# Reshaping a nanobody's grip on a ribonuclease P protein

The target is the ribonuclease P protein component from *Brevibacillus borstelensis*: MHRSHRLRKNEQFQEVFQKGNSAANKQFVLYSAKQEGQAAFRAGISVSKKIGNAVIRNRVKRLIREALSRLESKIPSGLDLIIIARPGVEAMSLDAIEQSLVHVMKRAKVIRQVPVQNHKRG

The starting binder is a nanobody: QVQLQESGGGLVQAGGSLRLSCAASGQLYSILALGWFRQAPGKEREFVALINTVYGNTYYADSVQGRFTISRDNAETTVYLQMNSLKPEDTAVYYCAAGGNMYGRAQSEYVYWGQGTQVTVSS

Predicted structure:
């Protein structure tokens, strides 16, 4: 994830928590808030201490950043996000993390909808 | 779907202590805050305390700060309210509540509610 997409300052995190909306699934908590302008989205990543030691937590952060890079074009401008990883995420593949992020972002209404193509057999 | 059940209410003399429990069951991952509210006769329901289920931070109403402590068990299925130095003005029905906002202090931010447990503090 490029440095321009990173939410870094404690004040920025506090502002998102105070003004933003929350959504959650089993793997993630997502807070989202509108920026004052329409700059590219920014994301902060928090990994629970319950997930593991620093090595494990840093690996989880890297995977989340990579997943966000894959989703970059689907995330609207003008948003600040905080993504909080929950226990269990450390055992997930990059693809599973990406799909779970899409799921929670849809619940939070912070991802562009993609037309659904379903093939179901009755 | 989350179910909450309070217990531990009762009659206690002023200056005494009481511990309330709230057992939570169901889809607990959707719960980002667990809290206690209370309602005295003729008054509106008011915030008492919350615990953030994500970071474990706690927050208290000014009226109970330093006297009440909110905590969870190791399995994170039960939340407690330890009430010390009780005063007659603490007399109320106490409600356990659960919501999806880690910072939610307003009643409107809590989706699930217990049935309440009476606490009566006599002078």
């Amino acid at each position: 994830m490029h440095r321009s997409h990173r939410l870094r300052k404690n004040e920025q995190f506090q502002e998102v928590f105070q003004k933003g909306n929350s959504a959650a699934n089993k793997q993630f908590v997502l807070y989202s808030a509108k920026q004052e302008g329409q700059a590219a989205f920014r994301a902060g990543i928090s990994v629970s201490k319950k997930i593991g030691n620093a090595v494990i937590r840093n690996r989880v952060k890297r995977l989340i950043r990579e997943a966000l890079s894959r989703l970059e074009s689907k995330i609207p401008s003008g948003l600040d996000l905080i993504i909080i990883a929950r226990p269990g995420v450390e055992a997930m593949s990059l693809d599973a993390i990406e799909q779970s992020l899409v799921h929670v972002m849809k619940r939070a209404k912070v991802i562009r909808q993609v037309p659904v193509q379903n093939h179901k057999r009755g | 779907q989350v179910q909450l059940q309070e217990s531990g209410g009762g009659l206690v003399q002023a200056g005494g202590s009481l511990r309330l429990s709230c057992a939570a069951s169901g889809q607990l991952y959707s719960i980002l805050a667990l809290g206690w509210f209370r309602q005295a006769p003729g008054k509106e329901r008011e915030f008492v305390a919350l615990i953030n289920t994500v970071y474990g931070n706690t927050y208290y109403a000014d009226s109970v700060q330093g006297r009440f402590t909110i905590s969870r068990d190791n399995a994170e299925t039960t939340v407690y309210l330890q009430m010390n130095s009780l005063k007659p003005e603490d007399t109320a029905v106490y409600y356990c509540a659960a919501g999806g906002n880690m910072y939610g202090r307003a009643q409107s931010e809590y989706v699930y509610w217990g049935q309440g447990t009476q606490v009566t503090v006599s002078s």

The site centers on target strand residues Ser22, Asn25, Val29, Tyr31, Ser46 and Ile84, bordered by helical Phe17 and Lys50 and loop residues Lys26 and Arg86. The nanobody engages it with all three binding loops (CDRs), while its framework Glu76 forms a salt bridge with target Lys50. Numbering is sequential along each chain, not by an antibody scheme.

Nothing here is measured: structures and binding effects are computational predictions. Each candidate carries substitutions in the nanobody and is compared with its parent, the best design so far.

## Contacts across the three loops

The first candidate combines Tyr29 to Leu in CDR1, Tyr55 to Asn in CDR2 and Tyr103 to Leu in CDR3. In silico, its affinity falls far below the parent's. Tyr29 originally rests against target Asn25 and Lys26, Tyr55 hydrogen-bonds to target Ser46 and leans on Ile84, and Tyr103 meets target Phe17. Without these rings, the model cannot place the nanobody reliably, though no single loss can be blamed.

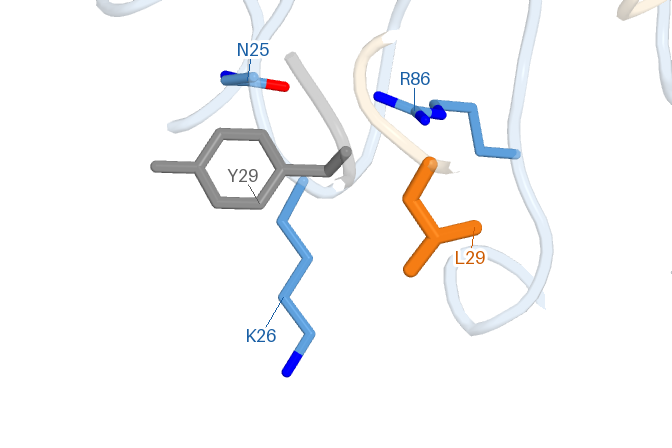
Tyr29 to Leu near target Asn25, Lys26 and Arg86, with the old side chain gray, the new one orange and target residues blue. Here and below, any dashes link polar atoms that lie close in one sampled model; a bond that most other predictions lack is treated as absent in the text.

Next come Asn52 to Asp in CDR2, with Gly100 to Lys and Tyr103 to Phe in CDR3. Predicted recognition of the target is better. Position 52 makes no steady contact either way, and Lys100 keeps glycine's backbone hydrogen bond to target Ser22. Phe103 contacts target Tyr31 as well as Phe17. Shedding a hydroxyl may suit this aromatic patch, but the gain belongs to the trio, which all pass into the new parent.

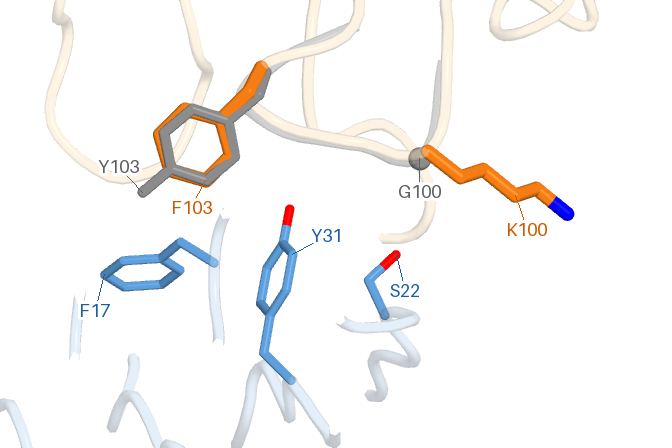
Tyr103 to Phe and Gly100 to Lys beside target Phe17, Ser22 and Tyr31.

Leu32 to Lys in CDR1, Met102 to Leu in CDR3 and Phe103 to Asn together sharply reduce predicted affinity. In the parent, Leu32 touches target Val29, while Met102 and Phe103 cover target Phe17 and Tyr31. The candidate has no dependable binding arrangement. Putting a charge and an amide where nonpolar groups meet is a plausible cause, as is exchanging flexible methionine for branched leucine.

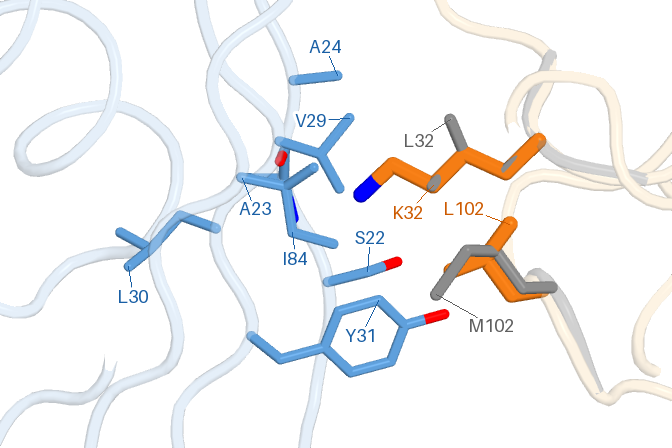
Leu32 to Lys and Met102 to Leu, overlaid on the parent's pose near target Val29, Tyr31 and Ile84.

## The CDR2 tip and the CDR3 hydrogen bonds

With Tyr55 to Val alone, affinity will probably drop steeply. Tyrosine offers a ring to target Ile84 and a hydrogen bond to target Ser46. Valine is hydrophobic but short and has no hydroxyl, and the modelled complex becomes uncertain. This position appears to need reach as well as a nonpolar surface.

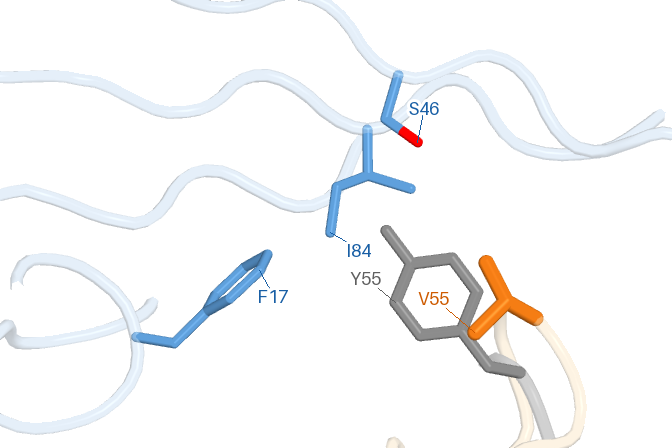
Tyr55 to Val near target Phe17, Ser46 and Ile84.

Another candidate joins Tyr29 to Phe, Tyr55 to His and Phe103 to Ser. Its computed affinity declines greatly, and no convincing pose emerges. Phenylalanine preserves the ring beside target Asn25 and Lys26, but histidine offers target Ile84 a smaller, more polar partner, and serine cannot cover target Phe17 and Tyr31. Those latter changes are likelier suspects, although neither is isolated.

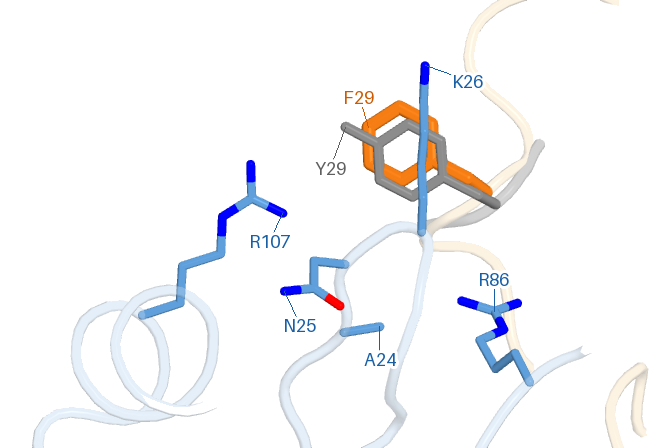
Tyr29 to Phe, overlaid on the parent's pose beside target Asn25, Lys26 and Arg86.

In the Asn101 to Pro variant, predicted recognition is much poorer. This CDR3 asparagine hydrogen-bonds to target Tyr31, and the model finds no settled placement without it. Proline has no hydrogen-bond donor and restricts the backbone, so it may also disturb the bonds from neighboring Lys100 to target Ser22 and Met102 to target Tyr31.

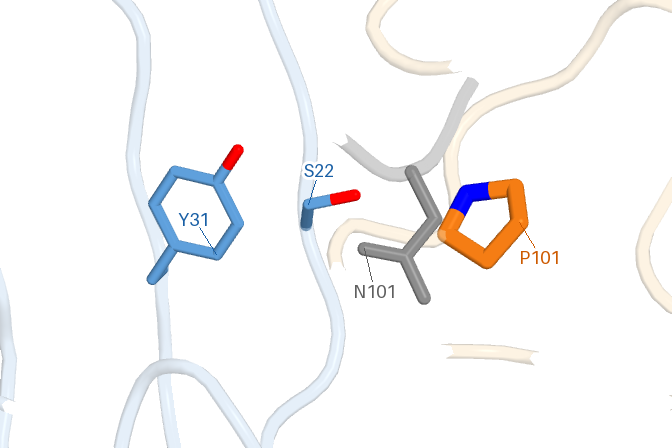
Asn101 to Pro next to target Ser22 and Tyr31.

## CDR1 and its neighbors on the target's strands

Tyr29 to Trp, Tyr55 to Trp and Lys100 to His are together roughly neutral for predicted affinity. Trp29 retains the contacts with target Asn25 and Lys26 and the backbone hydrogen bond to target Arg86. His100 keeps the bond to target Ser22. Trp55 gives up target Ser46 but touches Phe17 alongside Ile84, while the nanobody's Met102 loses contact with Phe17. A large ring at 55 thus seems workable without tyrosine's hydroxyl. The parent stays unchanged.

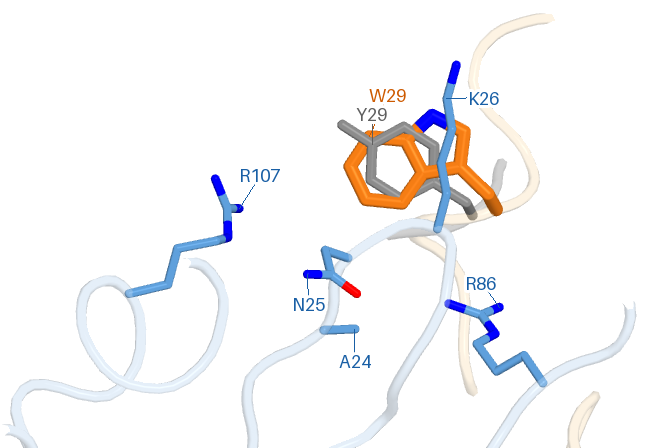
Tyr29 to Trp beside target Asn25, Lys26 and Arg86.

Given Tyr29 to Ser, Leu32 to Phe and Phe103 to Asn, affinity is expected to decrease sharply. Serine offers little surface to target Asn25 and Lys26, phenylalanine adds bulk beside target Val29, and asparagine removes the ring facing target Phe17 and Tyr31. Any of these could explain why the complex cannot be modelled with confidence.

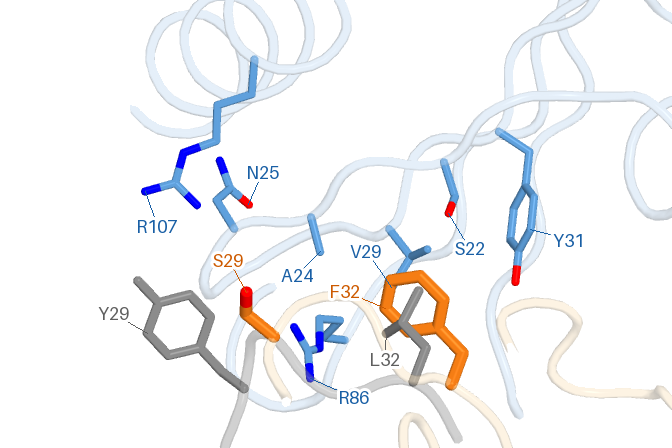
Leu32 to Phe and Tyr29 to Ser near target Asn25, Val29, Tyr31 and Arg86.

With only Leu32 to Tyr, computed affinity is far below the parent's. Leucine makes a compact hydrophobic contact with target Val29, whereas the tyrosine variant yields no trustworthy pose. A long, rigid ring may not fit here. Since lysine and phenylalanine also appear in much weaker predictions, both shape and polarity could matter.

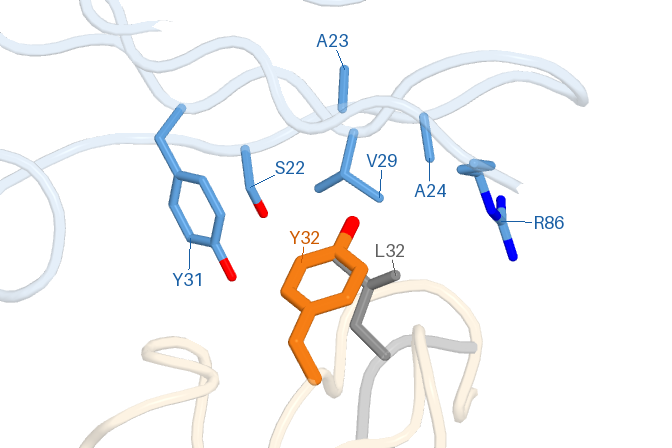
Leu32 to Tyr near target Ala24, Val29 and Tyr31.

Combining Tyr29 to Gln, Tyr55 to Trp and Asn101 to Lys makes predicted recognition much poorer, leaving the pose unresolved. Trp55 has already been tolerated in another combination, which points toward its companions. Glutamine replaces the ring against target Asn25 and Lys26, and long, charged lysine may be unable to reproduce asparagine's hydrogen bond to target Tyr31.

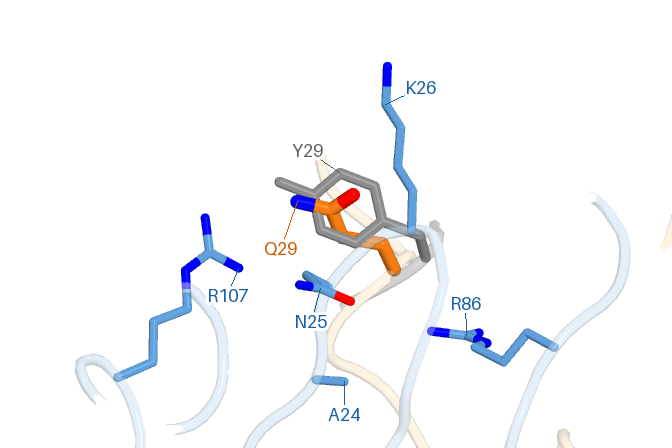
Tyr29 to Gln beside target Asn25, Lys26 and Arg86.

Tyr29 to Asn, Leu32 to Thr and, in CDR2, Val54 to Trp jointly cause a large reduction in predicted affinity. No reliable arrangement is found. The CDR1 substitutions leave smaller, polar groups to meet target Asn25 and Val29. Val54 normally nestles against target Ile84, where tryptophan could cause crowding.

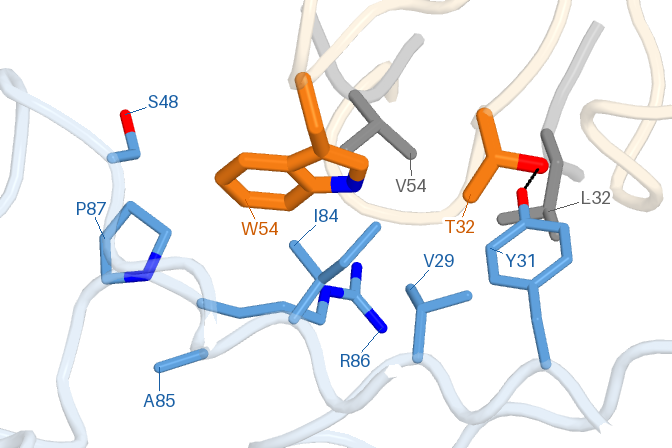
Val54 to Trp and Leu32 to Thr near target Val29, Tyr31 and Ile84.

With Tyr29 to Leu by itself, affinity will probably increase. Leu29 keeps contact with target Asn25 but loses Lys26 and the backbone hydrogen bond to Arg86. The nanobody also loses the Glu76 salt bridge, Met102's contact with target Phe17 and Tyr55's bond to target Ser46. In exchange, Tyr55 lies against target Ser48 and hydrogen-bonds through its own backbone to target Lys50, as well as to the backbone of target Ala85.

Leucine may let the nanobody settle differently, though the contacts alone do not explain the net gain. This candidate becomes the parent. In hindsight, the first candidate's trouble more likely lay at 55 or 103, although its background differed.

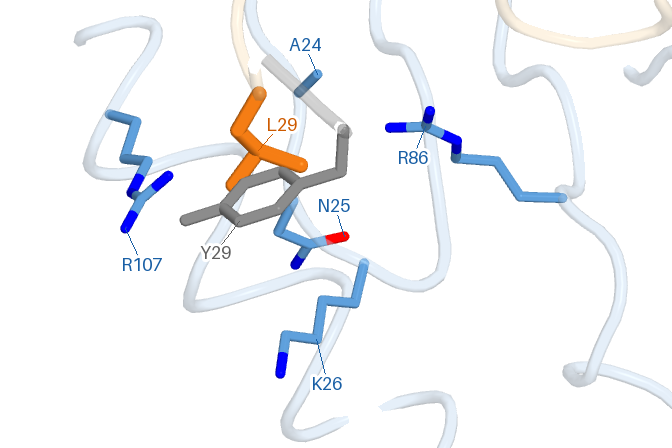
Tyr29 to Leu beside target Asn25, Lys26 and Arg86.

## CDR3 and the flanks of CDR2

The next candidate carries Asn57 to Met in CDR2, Lys100 to Glu and Phe103 to Leu. In silico, its affinity declines steeply, and its placement is uncertain. Asn57 only grazes target Lys50 in the parent. Glutamate reverses the charge on the residue bonded to target Ser22, while leucine removes the ring against target Phe17. Their separate effects are unknown.

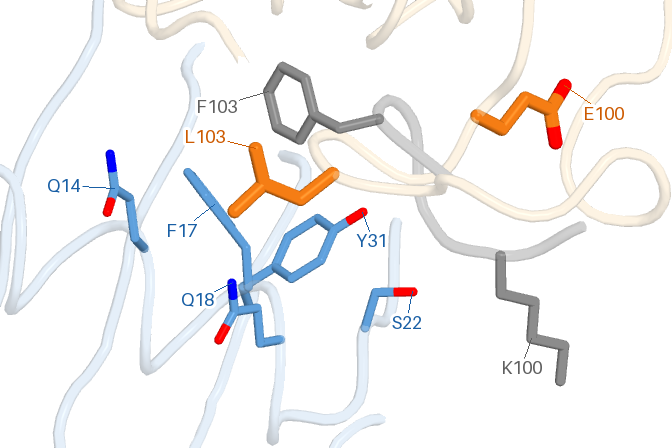
Phe103 to Leu and Lys100 to Glu near target Phe17, Ser22 and Tyr31.

With Thr53 to Tyr and Gly56 to Glu in CDR2, plus Lys100 to Ile, predicted recognition is far poorer. Positions 53 and 56 still just brush target Arg86 and Lys50, respectively, and Ile100 preserves the backbone bond to target Ser22. Tyr55 gains contacts with target Ile51 and Ala85, but Leu29 leaves target Asn25, and Asn101 loses a hydrogen bond to the backbone of target Phe17. These shifts suggest a less favorable seating without clearly explaining so large a drop.

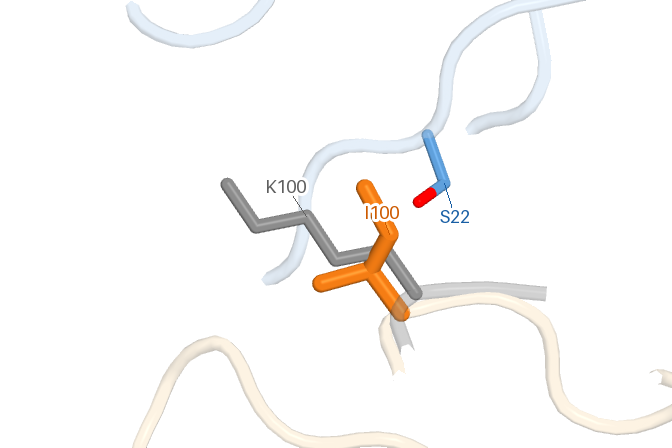
Lys100 to Ile beside target Ser22.

Lys100 to Asp, Asn101 to Ser and Met102 to Arg greatly reduce predicted affinity. In the parent, this CDR3 stretch hydrogen-bonds to target Ser22, Phe17 and Tyr31, with methionine resting on the Tyr31 ring. The variant gives no credible pose. Serine may be too short to replace asparagine, and the new charges may sit poorly near the aromatic patch.

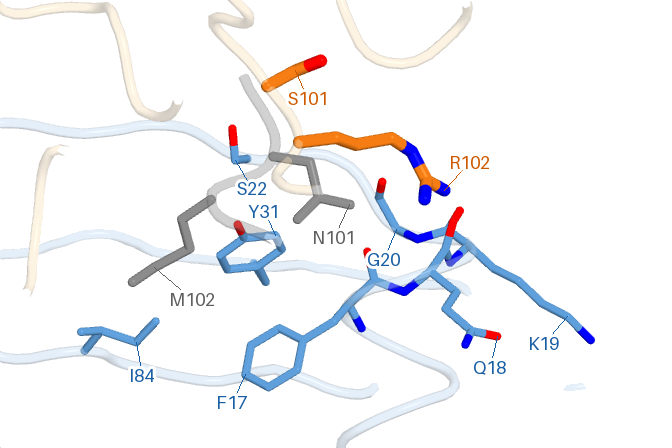
Met102 to Arg and Asn101 to Ser, overlaid on the parent's pose near target Phe17, Ser22 and Tyr31.

## What the target asks of a binder

The best design carries Tyr29 to Leu, Asn52 to Asp, Gly100 to Lys and Tyr103 to Phe. It is predicted to bind better than the start, with moderate confidence in its interface.

Its sequence is: QVQLQESGGGLVQAGGSLRLSCAASGQLLSILALGWFRQAPGKEREFVALIDTVYGNTYYADSVQGRFTISRDNAETTVYLQMNSLKPEDTAVYYCAAGKNMFGRAQSEYVYWGQGTQVTVSS

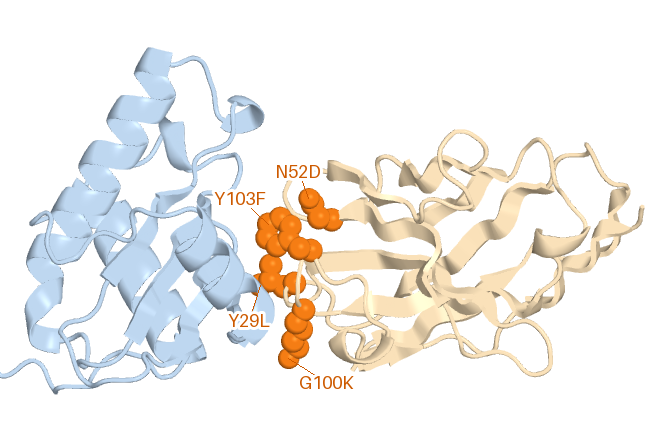
The final complex, with the target pale blue, the nanobody pale orange and side chains that differ from the start as orange spheres.

The predictions favor a CDR3 that combines hydrogen bonds with nonpolar cover: Asn101 bonding to target Tyr31 and the Phe17 backbone, Met102 against target Tyr31, and an aromatic ring at 103 against target Phe17. Position 100 binds target Ser22 through its backbone and accommodates glycine, lysine or histidine. In CDR2, they favor a large aromatic at 55 beside target Ile84. In CDR1, they favor leucine at 32 against target Val29 and Tyr31, and leucine at 29 against target Asn25, where tyrosine and tryptophan also fit.

The clearest things to avoid are tyrosine at 32, valine at 55 and proline at 101, each sharply unfavorable alone in the predictions. Smaller polar residues at 29, acids or isoleucine at 100 and nonaromatic residues at 103 also look risky, though that evidence comes only from combined substitutions.